The starting design is a nanobody modelled against a BPTI/Kunitz inhibitor domain-containing protein from Filarioidea, with all three CDRs and part of its framework facing the target.

Target sequence: MLKIMDYKHMKFCFLFILIWIIGNNCFPNDCMAIKDRGYRCENDTESKIMFYFDNETEQCLPFLYEGCGGNENRFSNIETCRINCIPQDYGWCAMKGKAYEDNESSTVICSGPSSDQCPEKYICRHLAFFGICCPKKTEEMFAKNFNPSCTNGNLVKFTSTDDSFNITLLGKSCSDQFCPENSNCFQQEIFAYCCQ

Starting nanobody: QVQLQESGGGLVQAGGSLRLSCAASGSSFRFLSFGWYRQAPGKLRELVAAIHRNGLTYYADSVKGRFTISRDNAKNTVYLQMNSLKAEDTAVYYCNAIYKLYDGERDYWGQGTQVTVSS

The two are predicted to dock like this:
Amino acid sequence: MLKIMDYKHMKFCFLFILIWIIGNNCFPNDCMAIKDRGYRCENDTESKIMFYFDNETEQCLPFLYEGCGGNENRFSNIETCRINCIPQDYGWCAMKGKAYEDNESSTVICSGPSSDQCPEKYICRHLAFFGICCPKKTEEMFAKNFNPSCTNGNLVKFTSTDDSFNITLLGKSCSDQFCPENSNCFQQEIFAYCCQ
Amino acid sequence: QVQLQESGGGLVQAGGSLRLSCAASGSSFRFLSFGWYRQAPGKLRELVAAIHRNGLTYYADSVKGRFTISRDNAKNTVYLQMNSLKAEDTAVYYCNAIYKLYDGERDYWGQGTQVTVSS
Repeated sequence: MLKIMDYKHMKFCFLFILIWIIGNNCFPNDCMAIKDRGYRCENDTESKIMFYFDNETEQCLPFLYEGCGGNENRFSNIETCRINCIPQDYGWCAMKGKAYEDNESSTVICSGPSSDQCPEKYICRHLAFFGICCPKKTEEMFAKNFNPSCTNGNLVKFTSTDDSFNITLLGKSCSDQFCPENSNCFQQEIFAYCCQ
Repeated sequence: QVQLQESGGGLVQAGGSLRLSCAASGSSFRFLSFGWYRQAPGKLRELVAAIHRNGLTYYADSVKGRFTISRDNAKNTVYLQMNSLKAEDTAVYYCNAIYKLYDGERDYWGQGTQVTVSS
């Protein structure tokens, strides 16, 4: 057992050390690490937009990486971040909301947005084949924030390299400096977006 | 891209069992949710069973208690175990895979496998 200086963080990393040989500290990718912009390199290495997994929203989001330092929660594109970090367990409700369960602790399944199958304060969120009941307030705020519109100019989007989807460029905060030059950043409750 | 290949169909007597398999290619299996659809001649395609990437399942009322959907992530394969088969279960069975995130959805289909239940 390691000497104690910061027991909370050492305990989490210690649990994963037994699985891997010596090398990196906690695993090649650390999706639980707090976003780290690093610092400007002495050798003029350019800053660039990279992606991190945001545990609160469970989304891969852009930020300006300064070029040196940082941590393992940093990916060159959104697809790589998603493959490595998007959880398989549930909580397919926005913002880690808990899906409604019946009195036998089974997830309630629903079929439509005006669903009588979901109790008050829940709304049916349709997954791929059927819905689950998710906390209504959070789902509505998340959906609003995920679909912004610009009062002036055009919403900045980018095309996914793998899928040909146009993806809205959403960040956690305007302070992450993820918007392109010649665009303005606007902050919402959950996400920020860019207008050009 | 995801490609799906169904197998395990055939002729079976009423009361018998079959297991359908759907093998998926590609690296995105863990993000896929799967459904089995069936289509009898002259009828619309109907969802029979589904399994989401987190393991949650759905069954149509007509098959509940007789059919079981499962997934094996190590083998990139989804199964439909069909027990107590009836003549009404005769159809072409299709595997459907859906990749769905908040920002988009992609839909993949297999070629289908025939199931025939004789009296």

Numbering is sequential along each chain and follows no antibody scheme. The nanobody surrounds the target's loop residues Phe129 and Phe130 with side chains that include Tyr37, Leu47, Ala50, His52 and Ile98. CDR1 lies against the target helix carrying Arg82 and Ile83, while CDR3 reaches across to target Phe146 and Phe165. All structures and outcomes here are computed predictions, untested at the bench.

The first candidate is Gly35→Gln in CDR1, where the glycine just grazes target Phe129. It ranks far lower than the start, and no reliable binding pose emerges. Glycine has no side chain, so it probably leaves room for the target's ring that glutamine would take up.

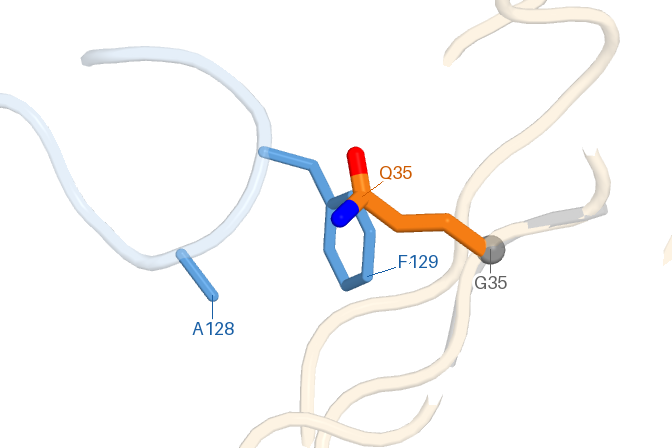
Gly35→Gln laid onto the earlier pose near target Ala128 and Phe129, with the old residue gray, the new orange and the target blue. These views use one predicted model apiece and draw its polar contacts as dashes; the text follows the consensus of the predictions, so the two can differ.

Next, Gly35→Arg comes with Arg53→Leu in CDR2, where the arginine brushes target Ile86, Pro87 and Gln88. The modelled interaction gets much weaker, and the nanobody cannot be placed with confidence. Crowding at position 35 could account for this, so little can be said about Leu53.

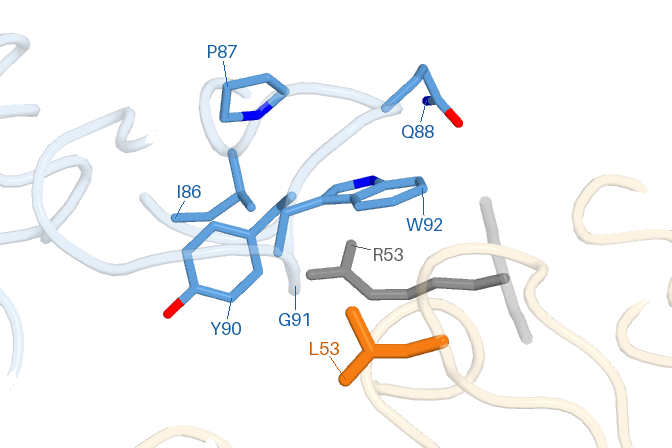
Arg53→Leu beside target Ile86, Pro87, Gln88, Tyr90, Gly91 and Trp92.

Phe34→Leu in CDR1 and Asn96→His in CDR3 both concern target Phe129, which Phe34 skims and Asn96 rests against. The ranking is essentially unchanged. Leu34 and His96 reproduce the old contacts, so the pair seems tolerated without adding anything. The start remains the running best.

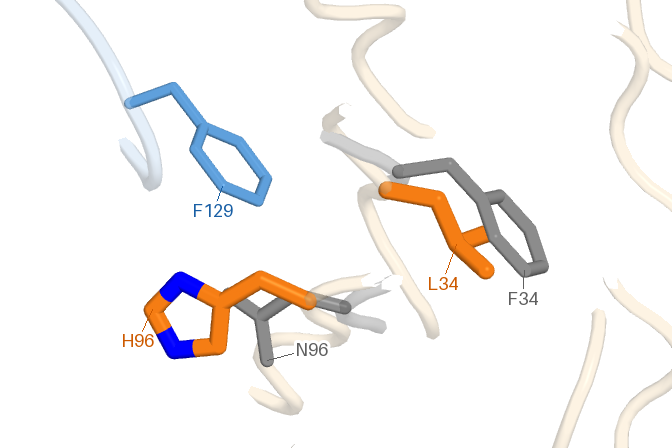
Asn96→His and Phe34→Leu around target Phe129.

Phe34→Asp and Gly35→Asn put polar side chains at two positions in light contact with target Phe129. This candidate ranks much lower and has no dependable pose. Position 34 usually points into a nanobody's core, where a charge is costly, and Asn35 may also crowd the target.

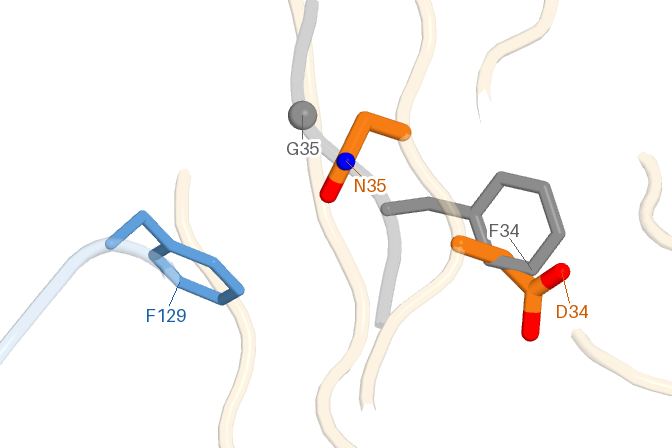
Gly35→Asn and Phe34→Asp near target Phe129.

Phe34→Ile and Gly35→Leu make the same two positions, at the edge of target Phe129, aliphatic. The modelled interaction weakens sharply, again without a credible pose. Hydrophobic side chains ought to suit an aromatic neighbour, which suggests that the difficulty at position 35 is size.

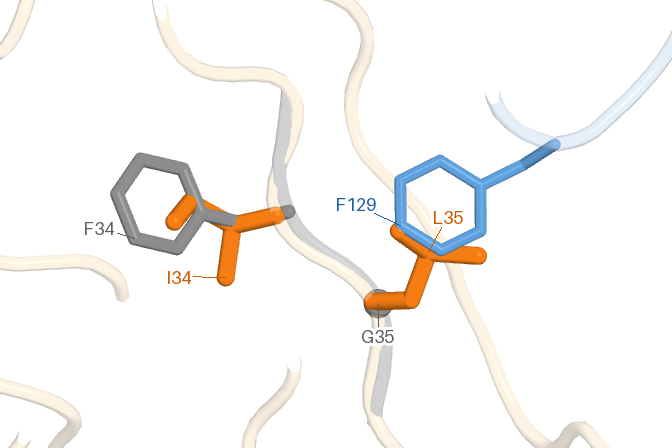
Gly35→Leu and Phe34→Ile laid onto the earlier pose by target Phe129.

Ser33→Gly removes a CDR1 side chain that leans on target Phe129. With it, Arg106→Thr replaces a CDR3 residue that touches target Phe165 and forms a salt bridge with target Asp163. The candidate ranks lower. Gly33 hardly reaches the ring and Thr106 only brushes target Ser164. Either loss could outweigh the new contact between the nanobody's Leu56 and target Ile109.

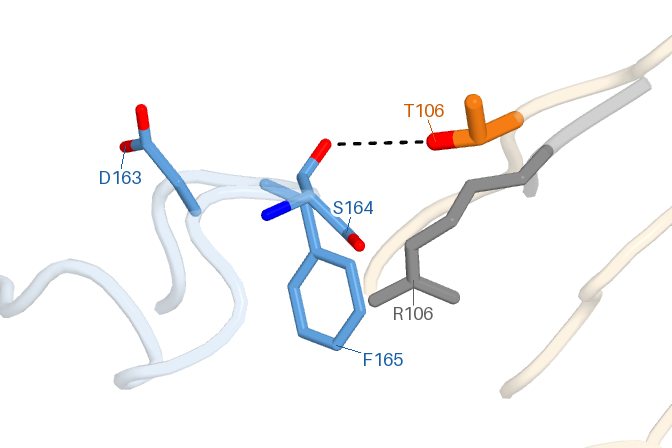
Arg106→Thr near target Asp163, Ser164 and Phe165.

Ala50→Val enlarges a CDR2 residue tucked against target Phe129 and Phe130. The modelled interaction gets weaker. Valine touches the same rings, so the contacts offer no explanation, though its branched side chain may be too wide for a snug site.

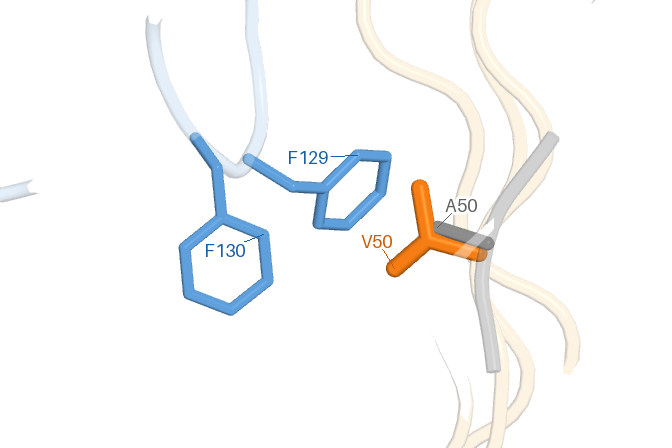
Ala50→Val against target Phe129 and Phe130.

Ser33→Asp, on its own, changes the serine lying against target Phe129. This time the modelled interaction gets stronger. Aspartate keeps that contact and extends to target Ala128, although the nanobody's Tyr102 loses its hydrogen bond to target Arg125. No salt bridge appears at position 33, so the gain may come from a closer fit to the loop. Asp33 is carried forward in the new running best.

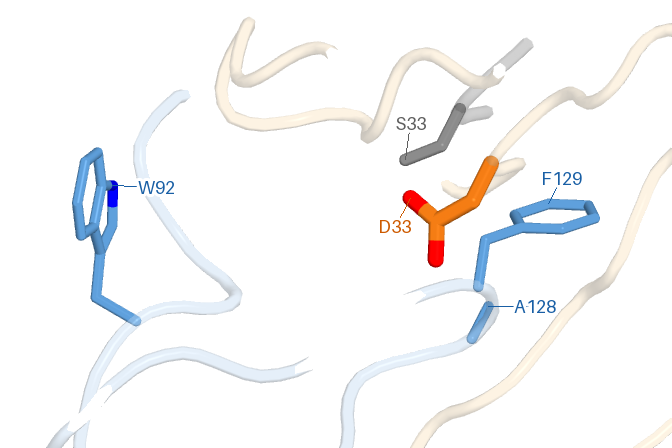
Ser33→Asp with target Trp92, Ala128 and Phe129.

In CDR3, Tyr102→Thr shrinks a residue resting on target Phe146, while Glu105→Asp shortens one with no lasting target contact. The pair ranks lower than the running best. Thr102 still touches Phe146 and adds target Thr168, and Asp105 stays out of contact. Loss of the broad aromatic surface is the likelier cause, though the replacements are not separated.

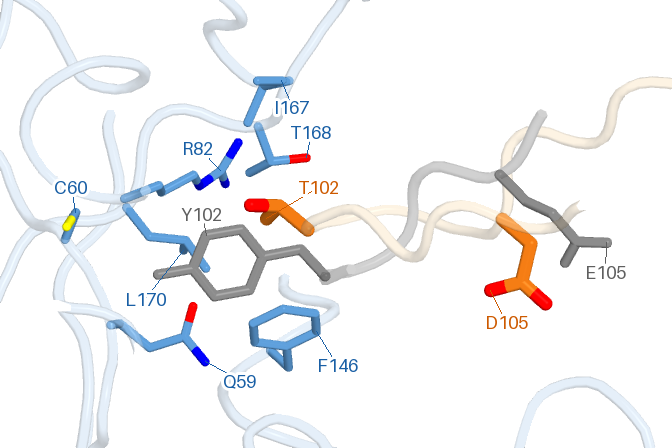
Tyr102→Thr and Glu105→Asp, with target residues including Phe146, Ile167, Thr168 and Leu170.

Ser28→Asn changes a CDR1 residue in faint contact with target Asp163, and Arg53→Gly removes a side chain now lying on target Tyr90. The candidate ranks higher. Asn28 settles against target Ile83, while Gly53 only skims target Gln88 and Tyr90. The nanobody's Arg30 gains contact with Gln88 and a hydrogen bond to the backbone of target Pro87, and its Tyr102 bonds to the backbone of target Cys60. Removing the bulky arginine may let the neighbouring loops sit closer, but neither replacement can be credited alone. Both join Asp33 in the running best.

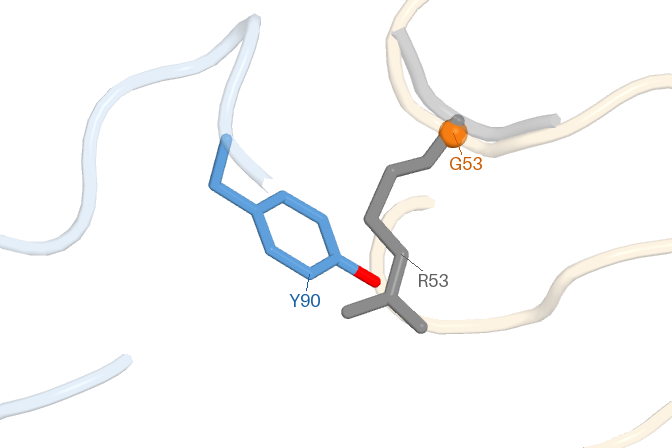
Arg53→Gly beside target Tyr90.

Asp33→Phe puts a ring where aspartate meets target Ala128 and Phe129. Its partner, Arg106→Ile, replaces an arginine that now hydrogen-bonds to the backbone of target Asp163 and lies on target Phe165. The modelled interaction becomes far weaker. Phe33 adds contact with target Tyr90 and Ile106 keeps Phe165, but the bond to Asp163 goes, as do the recently gained backbone bonds of the nanobody's Arg30 and Tyr102. The larger ring may be nudging the nanobody out of position.

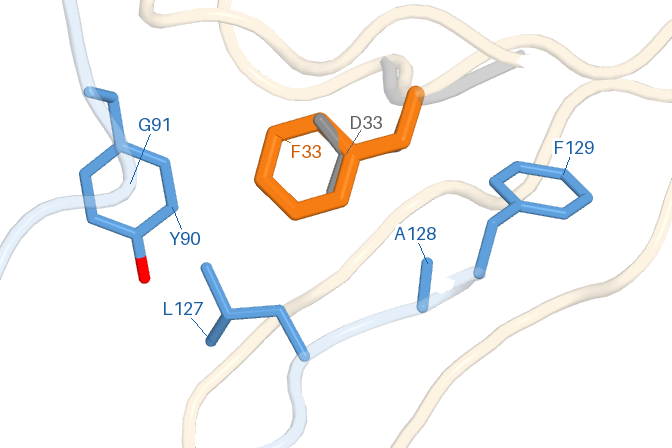
Asp33→Phe among target Tyr90, Gly91, Leu127, Ala128 and Phe129.

Gly35→Tyr and Gly104→Tyr replace glycines that lightly touch the target, the first at Phe129 and the second, in CDR3, at Phe165 and Ile167. The result ranks far lower. Tyr35 meets target Ala128 and Tyr104 lies against Phe165 and Ile167, but the nanobody's Arg30 and Phe31 both lose their hold on target Ile83. The added bulk plausibly gains local contact by displacing CDR1.

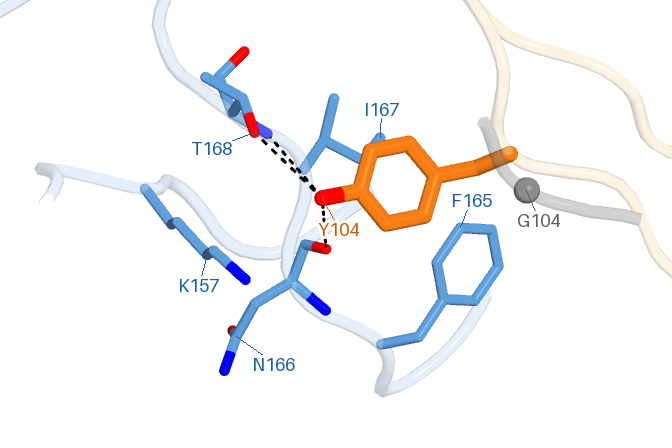
Gly104→Tyr near target Lys157, Phe165, Asn166, Ile167 and Thr168.

Tyr102→Glu replaces a ring that by now nestles among target Ile78, Phe146, Ile167 and Leu170 and bonds to the Cys60 backbone. The modelled interaction weakens. Glutamate forms a salt bridge with target Arg125, but of the old partners it keeps only Phe146. As with threonine, a smaller polar side chain seems a poor substitute for a ring on this hydrophobic patch.

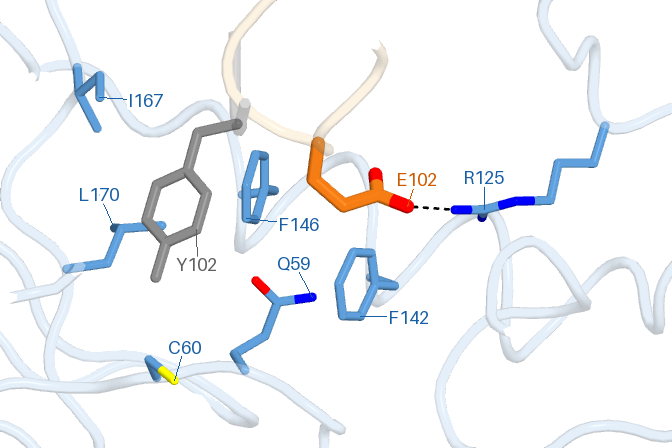
Tyr102→Glu with target residues including Cys60, Arg125, Phe146, Ile167 and Leu170.

Leu56→Asp changes a CDR2 residue set against target Trp92, Thr107 and Phe130. It ranks much lower, with no trustworthy pose. A carboxylate there would probably have to shed its water with no positive partner to compensate, whereas leucine suits the aromatic surroundings.

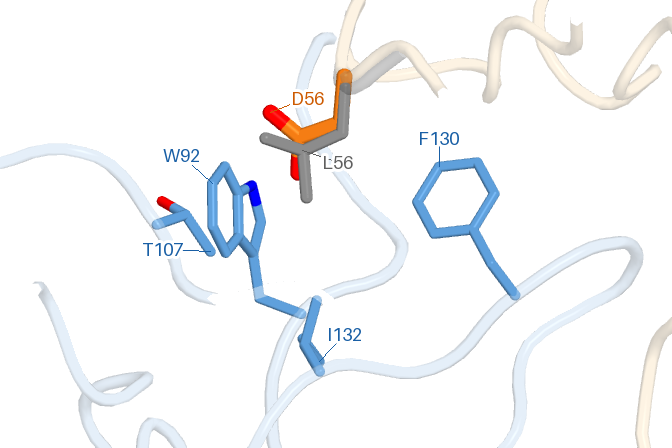
Leu56→Asp laid onto the earlier pose among target Trp92, Thr107, Phe130 and Ile132.

In CDR1, Asn28→Ile alters a residue touching target Ile83, and Phe31→His alters one spanning target Arg82, Ile83, Ile86 and Tyr90. Together they make the modelled interaction weaker. Ile28 keeps its contact, while His31 bonds to the Ile83 backbone but packs only against Ile86. The nanobody's Arg30 also loses backbone bonds to target Arg82, Ile86 and Pro87. Phenylalanine's nonpolar ring may help hold this loop in place, though Ile28 could contribute to the drop.

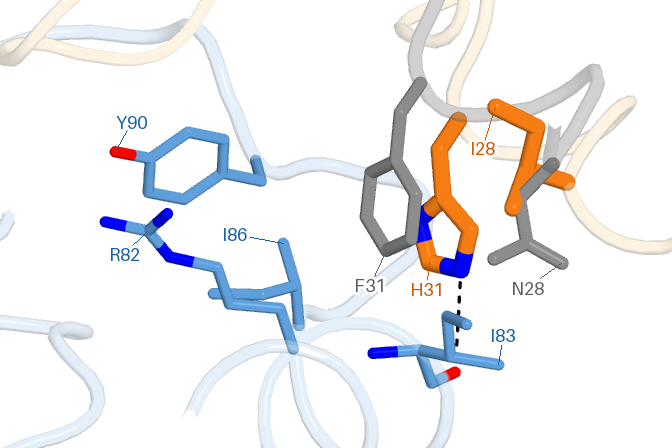
Phe31→His and Asn28→Ile beside target Arg82, Ile83, Ile86 and Tyr90.

Asp33→Ser restores the original residue where aspartate contacts target Ala128 and Phe129, and Arg106→Glu reverses the charge next to target Asp163 and Phe165. The candidate ranks far lower. The pose shifts, Ser33 keeps only Phe129, Glu106 has no stable partner, and the nanobody's Arg30 loses backbone bonds to target Arg82, Ile83 and Ile86. Repulsion between Glu106 and Asp163 may compound the loss of Asp33.

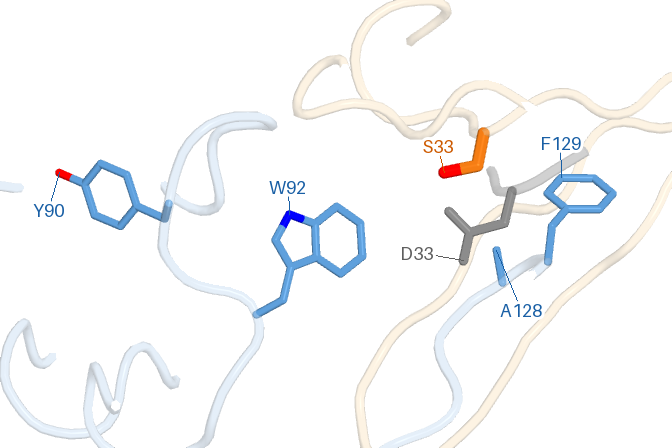
Asp33→Ser with target Tyr90, Trp92, Ala128 and Phe129.

Phe34→Ile, at the margin of target Phe129, is paired with Tyr99→Asn, which removes a CDR3 ring lying on target Phe165. The modelled interaction gets weaker. Ile34 keeps its slight contact, but Asn99 no longer holds the target. The nanobody's Leu101 moves from target Ile167 toward Ile83, and its Tyr102 loses target Cys60 and Ile78. Tyr99 may therefore help position CDR3, although an effect of Ile34 cannot be excluded.

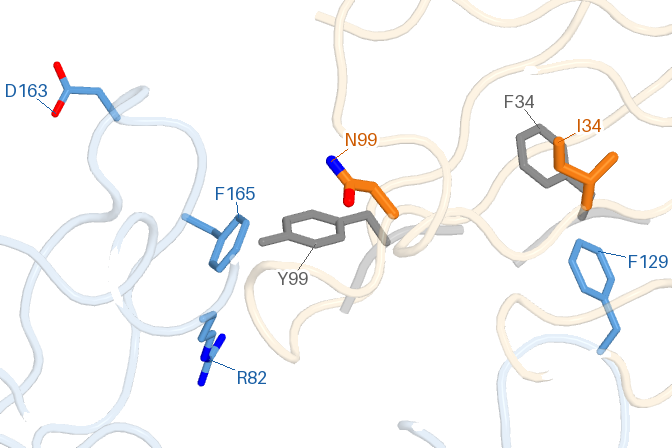
Tyr99→Asn and Phe34→Ile, with target Arg82, Phe129, Asp163 and Phe165.

The best design overall carries Ser28→Asn, Ser33→Asp and Arg53→Gly. It ranks far higher than the start, and its interface is predicted with confidence.

Final nanobody: QVQLQESGGGLVQAGGSLRLSCAASGSNFRFLDFGWYRQAPGKLRELVAAIHGNGLTYYADSVKGRFTISRDNAKNTVYLQMNSLKAEDTAVYYCNAIYKLYDGERDYWGQGTQVTVSS

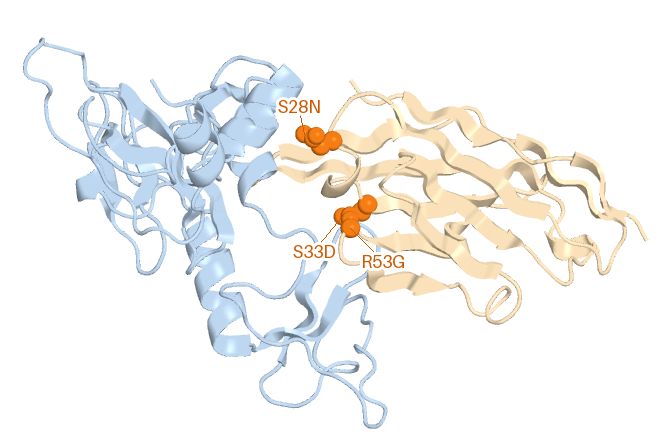
The final complex, with the target pale blue, the nanobody pale orange and the side chains that differ from the start as orange spheres.

For this target, the predictions favor a close-fitting cradle around its Phe129 and Phe130. The nanobody's Tyr37, Leu47, His52, Tyr58 and Ile98 line that cradle and are never varied here. Alongside them, the preferred residues are glycine at 35, alanine at 50, aspartate at 33 and a hydrophobic leucine at 56, which also meets target Trp92.

Around target Arg82 to Tyr90, the predictions favor Arg30 bonding to the backbone and Phe31 covering the nonpolar surface, supported by Asn28 and Gly53 as a pair. In CDR3 they favor an aromatic residue at 102 for the patch around target Phe146 and Ile167. Tyr99 on target Phe165 and Arg106 by target Asp163 also look worth keeping, though both are changed only in combinations.

The main things to avoid are added bulk at nanobody positions 35 and 50, negative charge at 56 and probably at 106, and smaller polar residues in place of the contacting rings. In these models, a new contact or salt bridge seldom makes up for disturbed packing and lost backbone hydrogen bonds.